Minibinder design against a Jeotgalibacillus DUF4143 domain-containing protein

A tryptophan on a β-strand marks this site on the target, a DUF4143 domain-containing protein from Jeotgalibacillus. All structures and binding effects here are computed, not measured.

Target sequence: MSIPKVDFYFGALLSHLVSRGFSPVMKEGGQDRRIYALKNEVDSYLIYAKYSFTPRFKKESRIWTFSFYDTEMEKTLRSRYDSQYLFAFICGEEDLENTEIILLTASEVSECIKTSEAGRKWLTIEMADRKRTLTVRGSAHTGPGYSLKITRSTDQRLEELPTMLF

Starting binder, 86 residues: STPAEEAENARLDALVIKLEIKIMDASDALEEGDIDEVRRLMREFDSLFAEVKERAKDKPAFQADIEKLTTRYGPFKAAFRAALAQ

Here is the predicted structure of the unmutated complex.
Amino acid sequence: MSIPKVDFYFGALLSHLVSRGFSPVMKEGGQDRRIYALKNEVDSYLIYAKYSFTPRFKKESRIWTFSFYDTEMEKTLRSRYDSQYLFAFICGEEDLENTEIILLTASEVSECIKTSEAGRKWLTIEMADRKRTLTVRGSAHTGPGYSLKITRSTDQRLEELPTMLF
Amino acid sequence: STPAEEAENARLDALVIKLEIKIMDASDALEEGDIDEVRRLMREFDSLFAEVKERAKDKPAFQADIEKLTTRYGPFKAAFRAALAQ
């Protein structure tokens, strides 16, 4: 039986969450994005998850692109519950090696995506070949200047979720 | 709409985003002074944009995207010409 690449990428996210003590439940499925509910004994969170396995290359970096539909933006970034959403970007390659899972807050995504304008919404995640820091840019800031540097790992961000509950 | 039309619209959506990103990459290359890279990205943009305009000419949903790309690309071209004149 052949397993689709999408199941490998989302499966990697799910396996990681379970190993960290979460019990994820898929609320919305799809080919290019999924929404999972995470529960602990006190609270629940929503994770909006997308994958990409076709990075483009600059001189010494890899760059993944993720796009969004307007209805998804209304559901996740403009709802009264936007502080409950986390965004998981699965940044992979064709051969599944060197897959990275990048966790961003709704606030971080909102800084990169300007939802008030017409047009397509997208963000890019650039990883330098030799550095661990990640640079996020998006459709809100296509000229020179703005970028968001991410220095905390996905595991560090997941650990911070329990402290928010108590 | 039909499944074939939905598939074509999805392909056009991806091309529009690719064009926006090419403007961003070209602006980065210009700031870095990489003139050869700017010219390469502009050639790729021009070819792809012509394809998108033709494939989307009868699709009202894409006309705002085409106008946005034109509005963004024009000032970039002017900045590039000004940089070369120095």

Binder helix 1 lies across that tryptophan, W122, and sets acidic side chains against target R56, K58, R120 and R137. Helix 3 reaches the loops carrying R120 and T142. Mutations are always in the binder.

Variant 1. A29S in helix 1 and S47T in helix 2 change residues with no steady target contact. Once they are introduced, predicted binding is about the same. The new side chains also stay clear of the target, so the starting design remains the best so far.

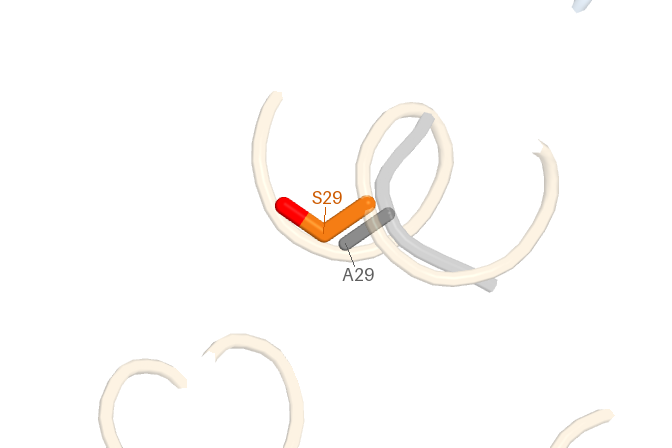
A29S, with no target residue near enough to draw; close-ups show old side chains gray, new ones orange and target residues blue. In every panel, a dashed line is a polar contact in that particular model; the discussion ignores those that don't recur across predictions.

Variant 2. I21W replaces an isoleucine lying against target T65 and W122, and E31M a glutamate grazing P144. Against the best design so far, the pair likely loses on binding. W21 keeps the same partners and M31 rests on P144. The indole may be too bulky here, though the contacts show no clear cause.

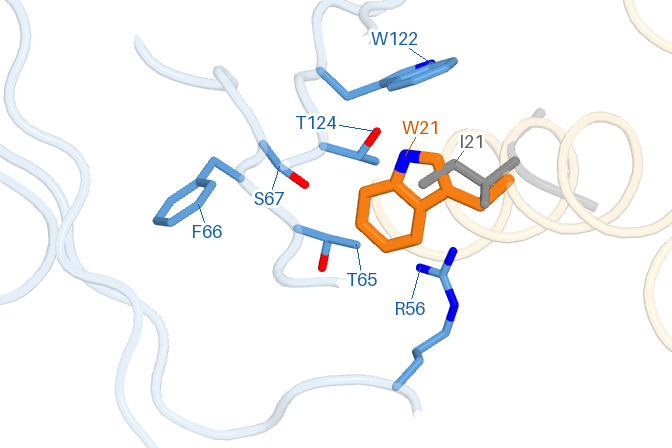
I21W with target R56, T65, W122 and T124.

Variant 3. I17V shortens a residue touching target R120 and W122, while D28S removes an aspartate paired with K58 and R137. The result is likely a poorer binder. V17 keeps its partners, but S28 only brushes R137. The lost salt bridges are a plausible cause, and thinner packing at 17 may contribute.

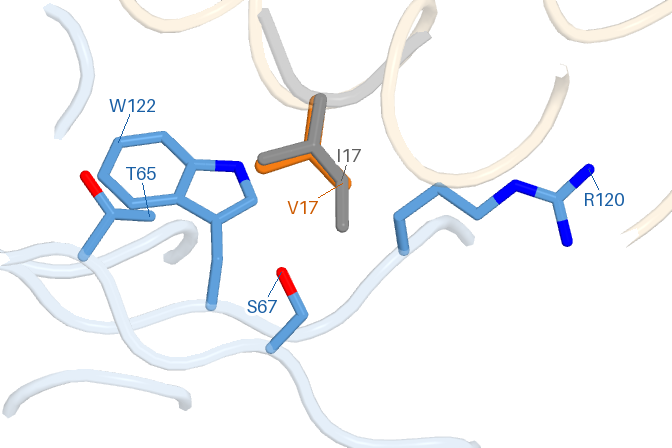
I17V with target T65, S67, R120 and W122.

Variant 4. E20R changes a glutamate that leans on and hydrogen-bonds to target W122, and D65H an aspartate paired with R120. Following these mutations, the binder is expected to bind less tightly. R20 touches W122 without the hydrogen bond, H65 meets A118, and binder D13 also loses its salt bridge to R120. Added positive charge probably suits this basic surface poorly.

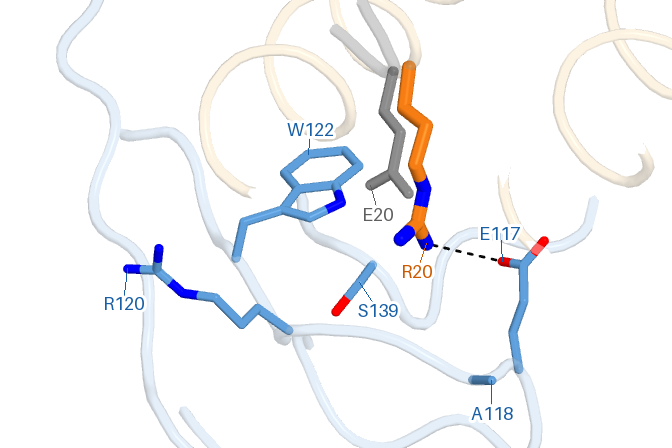
E20R with target E117, A118, R120, W122 and S139.

Variant 5. D25E lengthens the acid bridging target R56 and K58, and D65R reverses the charge facing R120. With both in place, the binder is predicted to be weaker. E25 pairs only with R56, and R65 hardly reaches A118 or R120. Either the longer acid fits less well, or arginine is unwelcome beside arginine, or both.

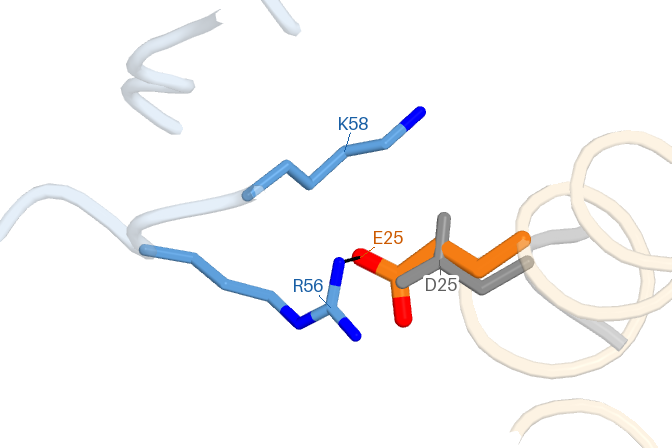
D25E with target R56 and K58.

Variant 6. I17N puts a polar amide where isoleucine covers target R120 and W122, and D28G deletes the side chain paired with K58 and R137. The variant likely loses on binding by a wide margin. It cannot be placed reliably on the target. Hydrophobic and charged anchors probably fail together, and glycine may also loosen the helix.

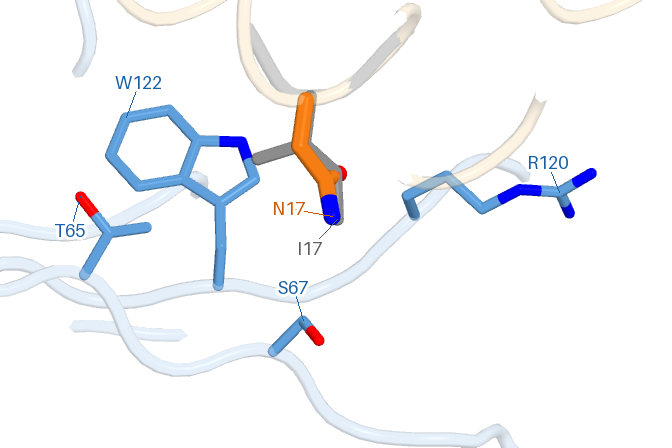
I17N laid onto the earlier design's pose, with target T65, S67, R120 and W122.

Variant 7. D65Y and R72N replace the helix 3 residues that form a salt bridge with target R120 and a hydrogen bond with T142, respectively. This binder is likely on par with the best design so far, and is not carried forward. Y65 rests on G119 and N72 skims T142. The original polar contacts appear dispensable here, or the tyrosine's packing offsets their loss.

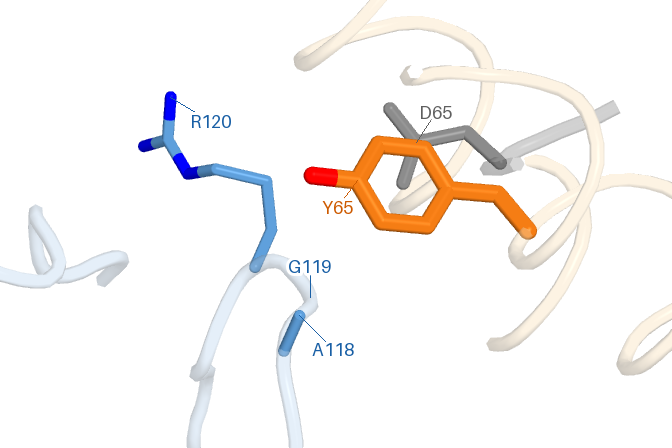
D65Y with target A118, G119 and R120.

Variant 8. F62V and K68T shrink helix 3 residues that graze target R120 and the A118–G119 stretch, respectively. The binder is expected to hold the target about as tightly as before, and neither mutation is kept. V62 still grazes R120 and T68 has no steady contact, suggesting that little was at stake.

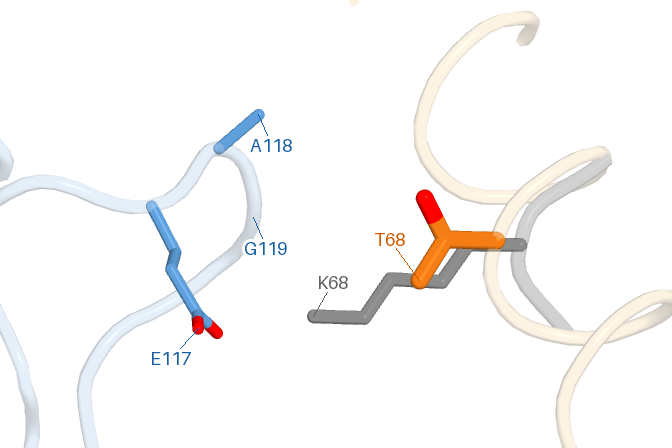
K68T with target E117, A118 and G119.

Variant 9. E20R again replaces the glutamate bonded to target W122, now with S27H at a serine just reaching P144. Once these are introduced, the modelled binder becomes weaker. H27 settles on P144, while R20 contacts W122 without a hydrogen bond. Both variants carrying R20 fare worse, which points toward the arginine without isolating it.

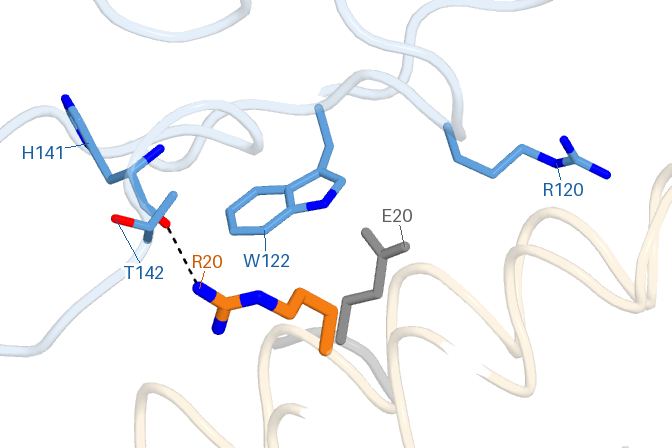
E20R with target R120, W122, H141 and T142.

Variant 10. D28E extends the acid between target K58 and R137, and R72P replaces the arginine bonded to T142. Against the best design so far, they likely lose on binding. E28 engages R137 but gives up K58, and P72 makes no steady contact. The extra length may misplace the charge, and proline may distort helix 3.

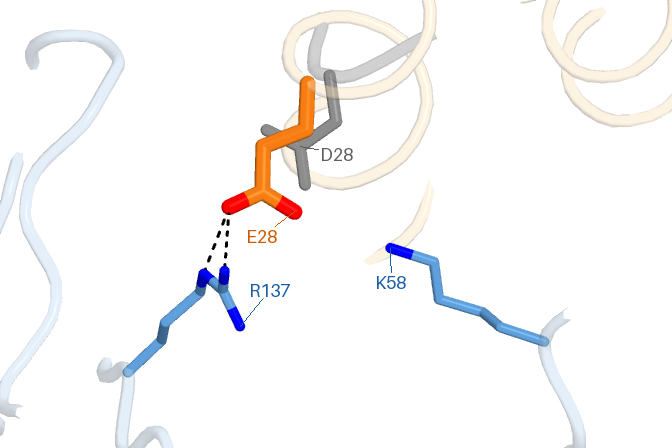
D28E with target K58 and R137.

Variant 11. I17N returns at the contact with target R120 and W122, alongside D28Q at the salt bridges to K58 and R137. This is likely a far poorer binder, with no dependable modelled position. Glutamine suits helices, so glycine's flexibility cannot explain both collapses. Since variant 3 stays docked without D28, a polar residue at 17 looks especially costly.

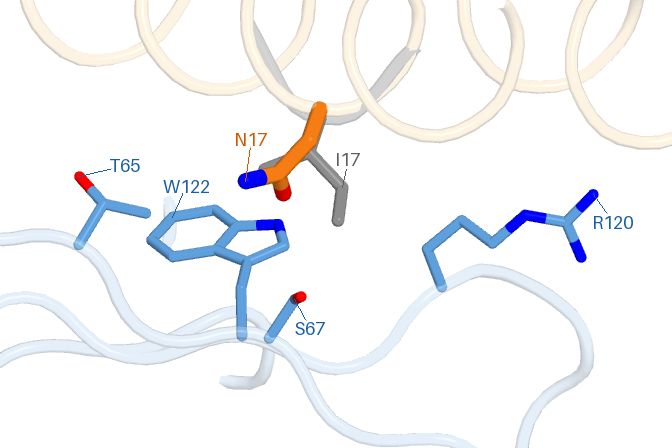
I17N superposed on the earlier design's pose, with target T65, S67, R120 and W122.

Variant 12. V16L enlarges a residue at the fringe of target R120, and I21V trims the one on T65 and W122. Predicted binding is about as tight as before, so the starting design stays. L16 now lies against R120, while V21 keeps W122 but leaves T65. A small gain and a small loss may cancel.

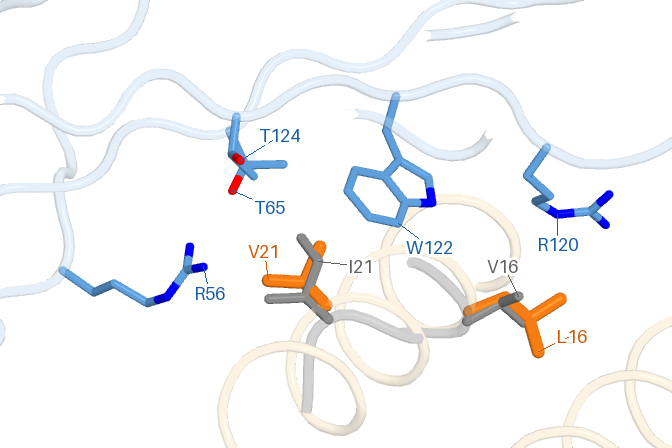
I21V and V16L with target R56, T65, R120, W122 and T124.

Variant 13. D25N neutralizes the acid paired with target R56 and K58, and R72A removes the side chain bonded to T142. With these mutations, the binder is predicted to become much weaker. N25 merely touches R56 and A72 has no steady partner, though binder E32 picks up K58. Variant 7 tolerates losing R72, so the missing charge at 25 is the likelier cause.

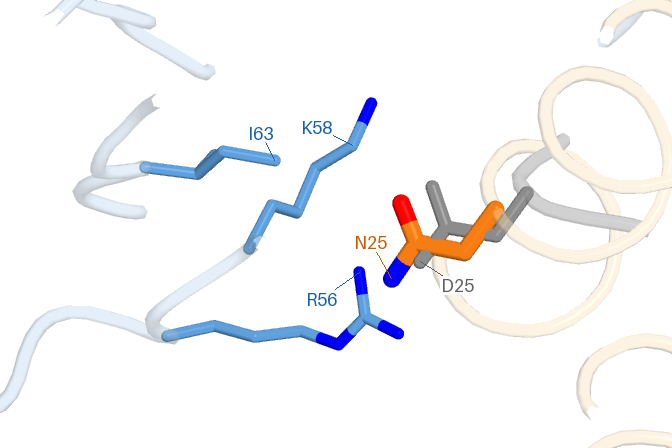
D25N with target R56, K58 and I63.

Variant 14. S27W puts a large ring where serine grazes target P144, and Q63K changes a helix 3 residue with no steady contact. The pair likely wins on binding and is carried forward in the new best design so far. W27 covers G143 and P144, K63 stays uninvolved, and binder R72 gains hydrogen bonds to the backbone of S139 and A140. Glycine and proline offer an indole a compact surface, which probably explains the gain, although W27 is not tested alone.

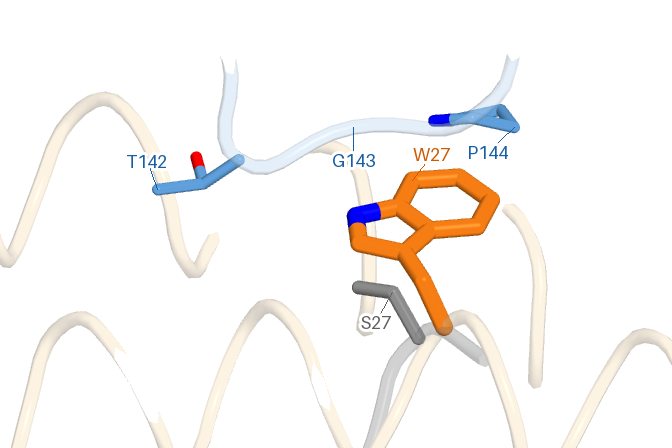
S27W with target T142, G143 and P144.

Variant 15. I17L reshapes the residue on target R120 and W122, and I23F enlarges one at the edge of T142. The outcome is likely a poorer binder than variant 14. L17 adds T65 to its partners and F23 lies against T142. The contacts do not explain the decline.

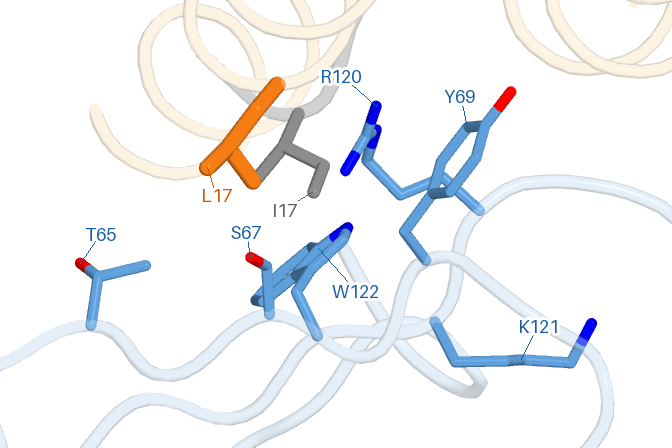
I17L with target T65, S67, Y69, R120, K121 and W122.

Variant 16. W27Y changes the ring on target G143 and P144, while R72Y replaces the arginine that touches T142 and bonds to the S139 and A140 backbone. The binder is expected to bind less tightly. Y27 keeps the same partners, but Y72 retains only T142. The smaller ring at 27 or the lost hydrogen bonds could be responsible.

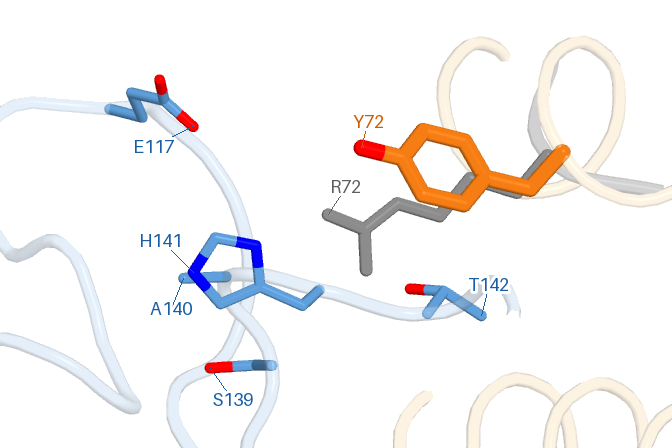
R72Y with target E117, S139, A140, H141 and T142.

Variant 17. E20F replaces the glutamate bonded to target W122, and K68I a lysine that now pairs with E117 and bonds to the A118 backbone. Once they are introduced, the binder is predicted to be tighter, and it becomes the best design so far. F20 lies against W122, while I68 only skims A118 and G119. Binder R72 pairs with E117, and A61 and F62 engage R120. Aromatic packing on the tryptophan plausibly outweighs the lost polar contacts, but either mutation may contribute.

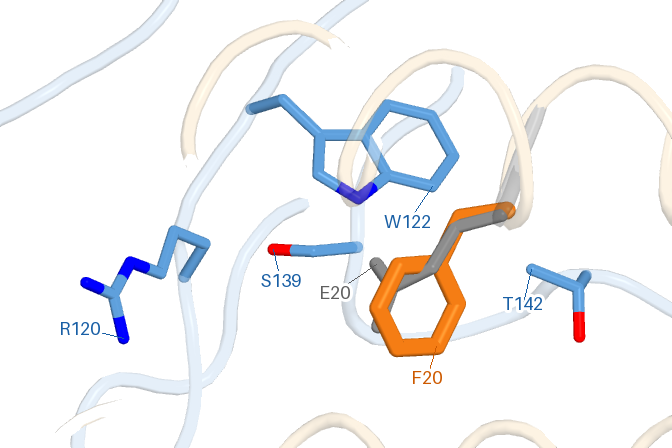
E20F with target R120, W122, S139 and T142.

Variant 18. A61V alters a residue whose backbone bonds to target R120, and R72K the arginine contacting E117, S139 and T142. Against variant 17, the pair likely loses on binding. V61 loses its contact, K72 only brushes the S139–T142 loop, and binder F62 no longer rests on R120. Lysine may lack the guanidinium's reach, and β-branched valine may shift helix 3.

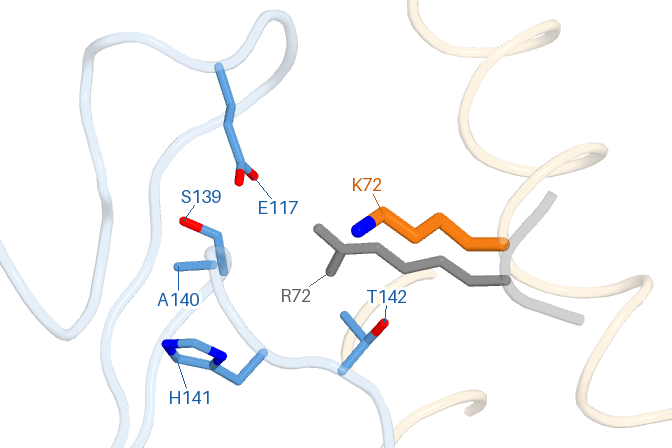
R72K with target E117, S139, A140, H141 and T142.

The best design overall is variant 17, carrying E20F, S27W, Q63K and K68I. It is predicted to bind far better than the start, with a confidently modelled interface.

Final binder: STPAEEAENARLDALVIKLFIKIMDAWDALEEGDIDEVRRLMREFDSLFAEVKERAKDKPAFKADIEILTTRYGPFKAAFRAALAQ

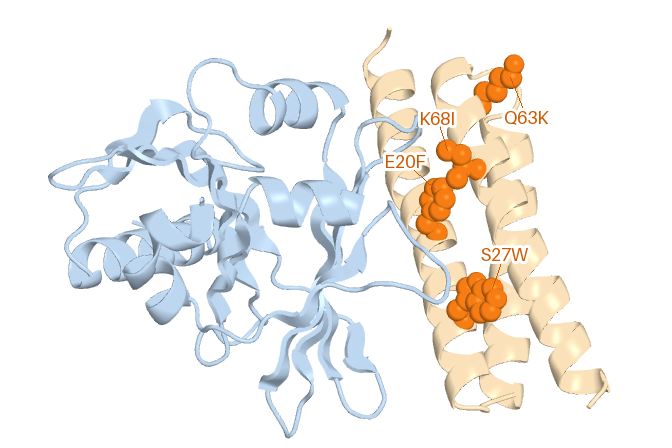
The final complex, with the target pale blue, the binder pale orange and side chains that differ from the start as orange spheres.

The predictions favor a hydrophobic patch around target W122, formed by binder I17, F20, I21 and M24, and a tryptophan at 27 over G143 and P144. Beside these, they favor aspartates at 25 and 28, sharing K58 and reaching R56 and R137, respectively. D13 and D65 pair with R120, though D65 appears replaceable, and arginine at 72 suits E117 and the S139–T142 loop in the later designs.

They disfavor variants with a polar residue at 17, arginine at 20 or 65, tryptophan at 21, or neutral or longer replacements at 25 and 28. Because mutations come in pairs, each single-position preference is an inference.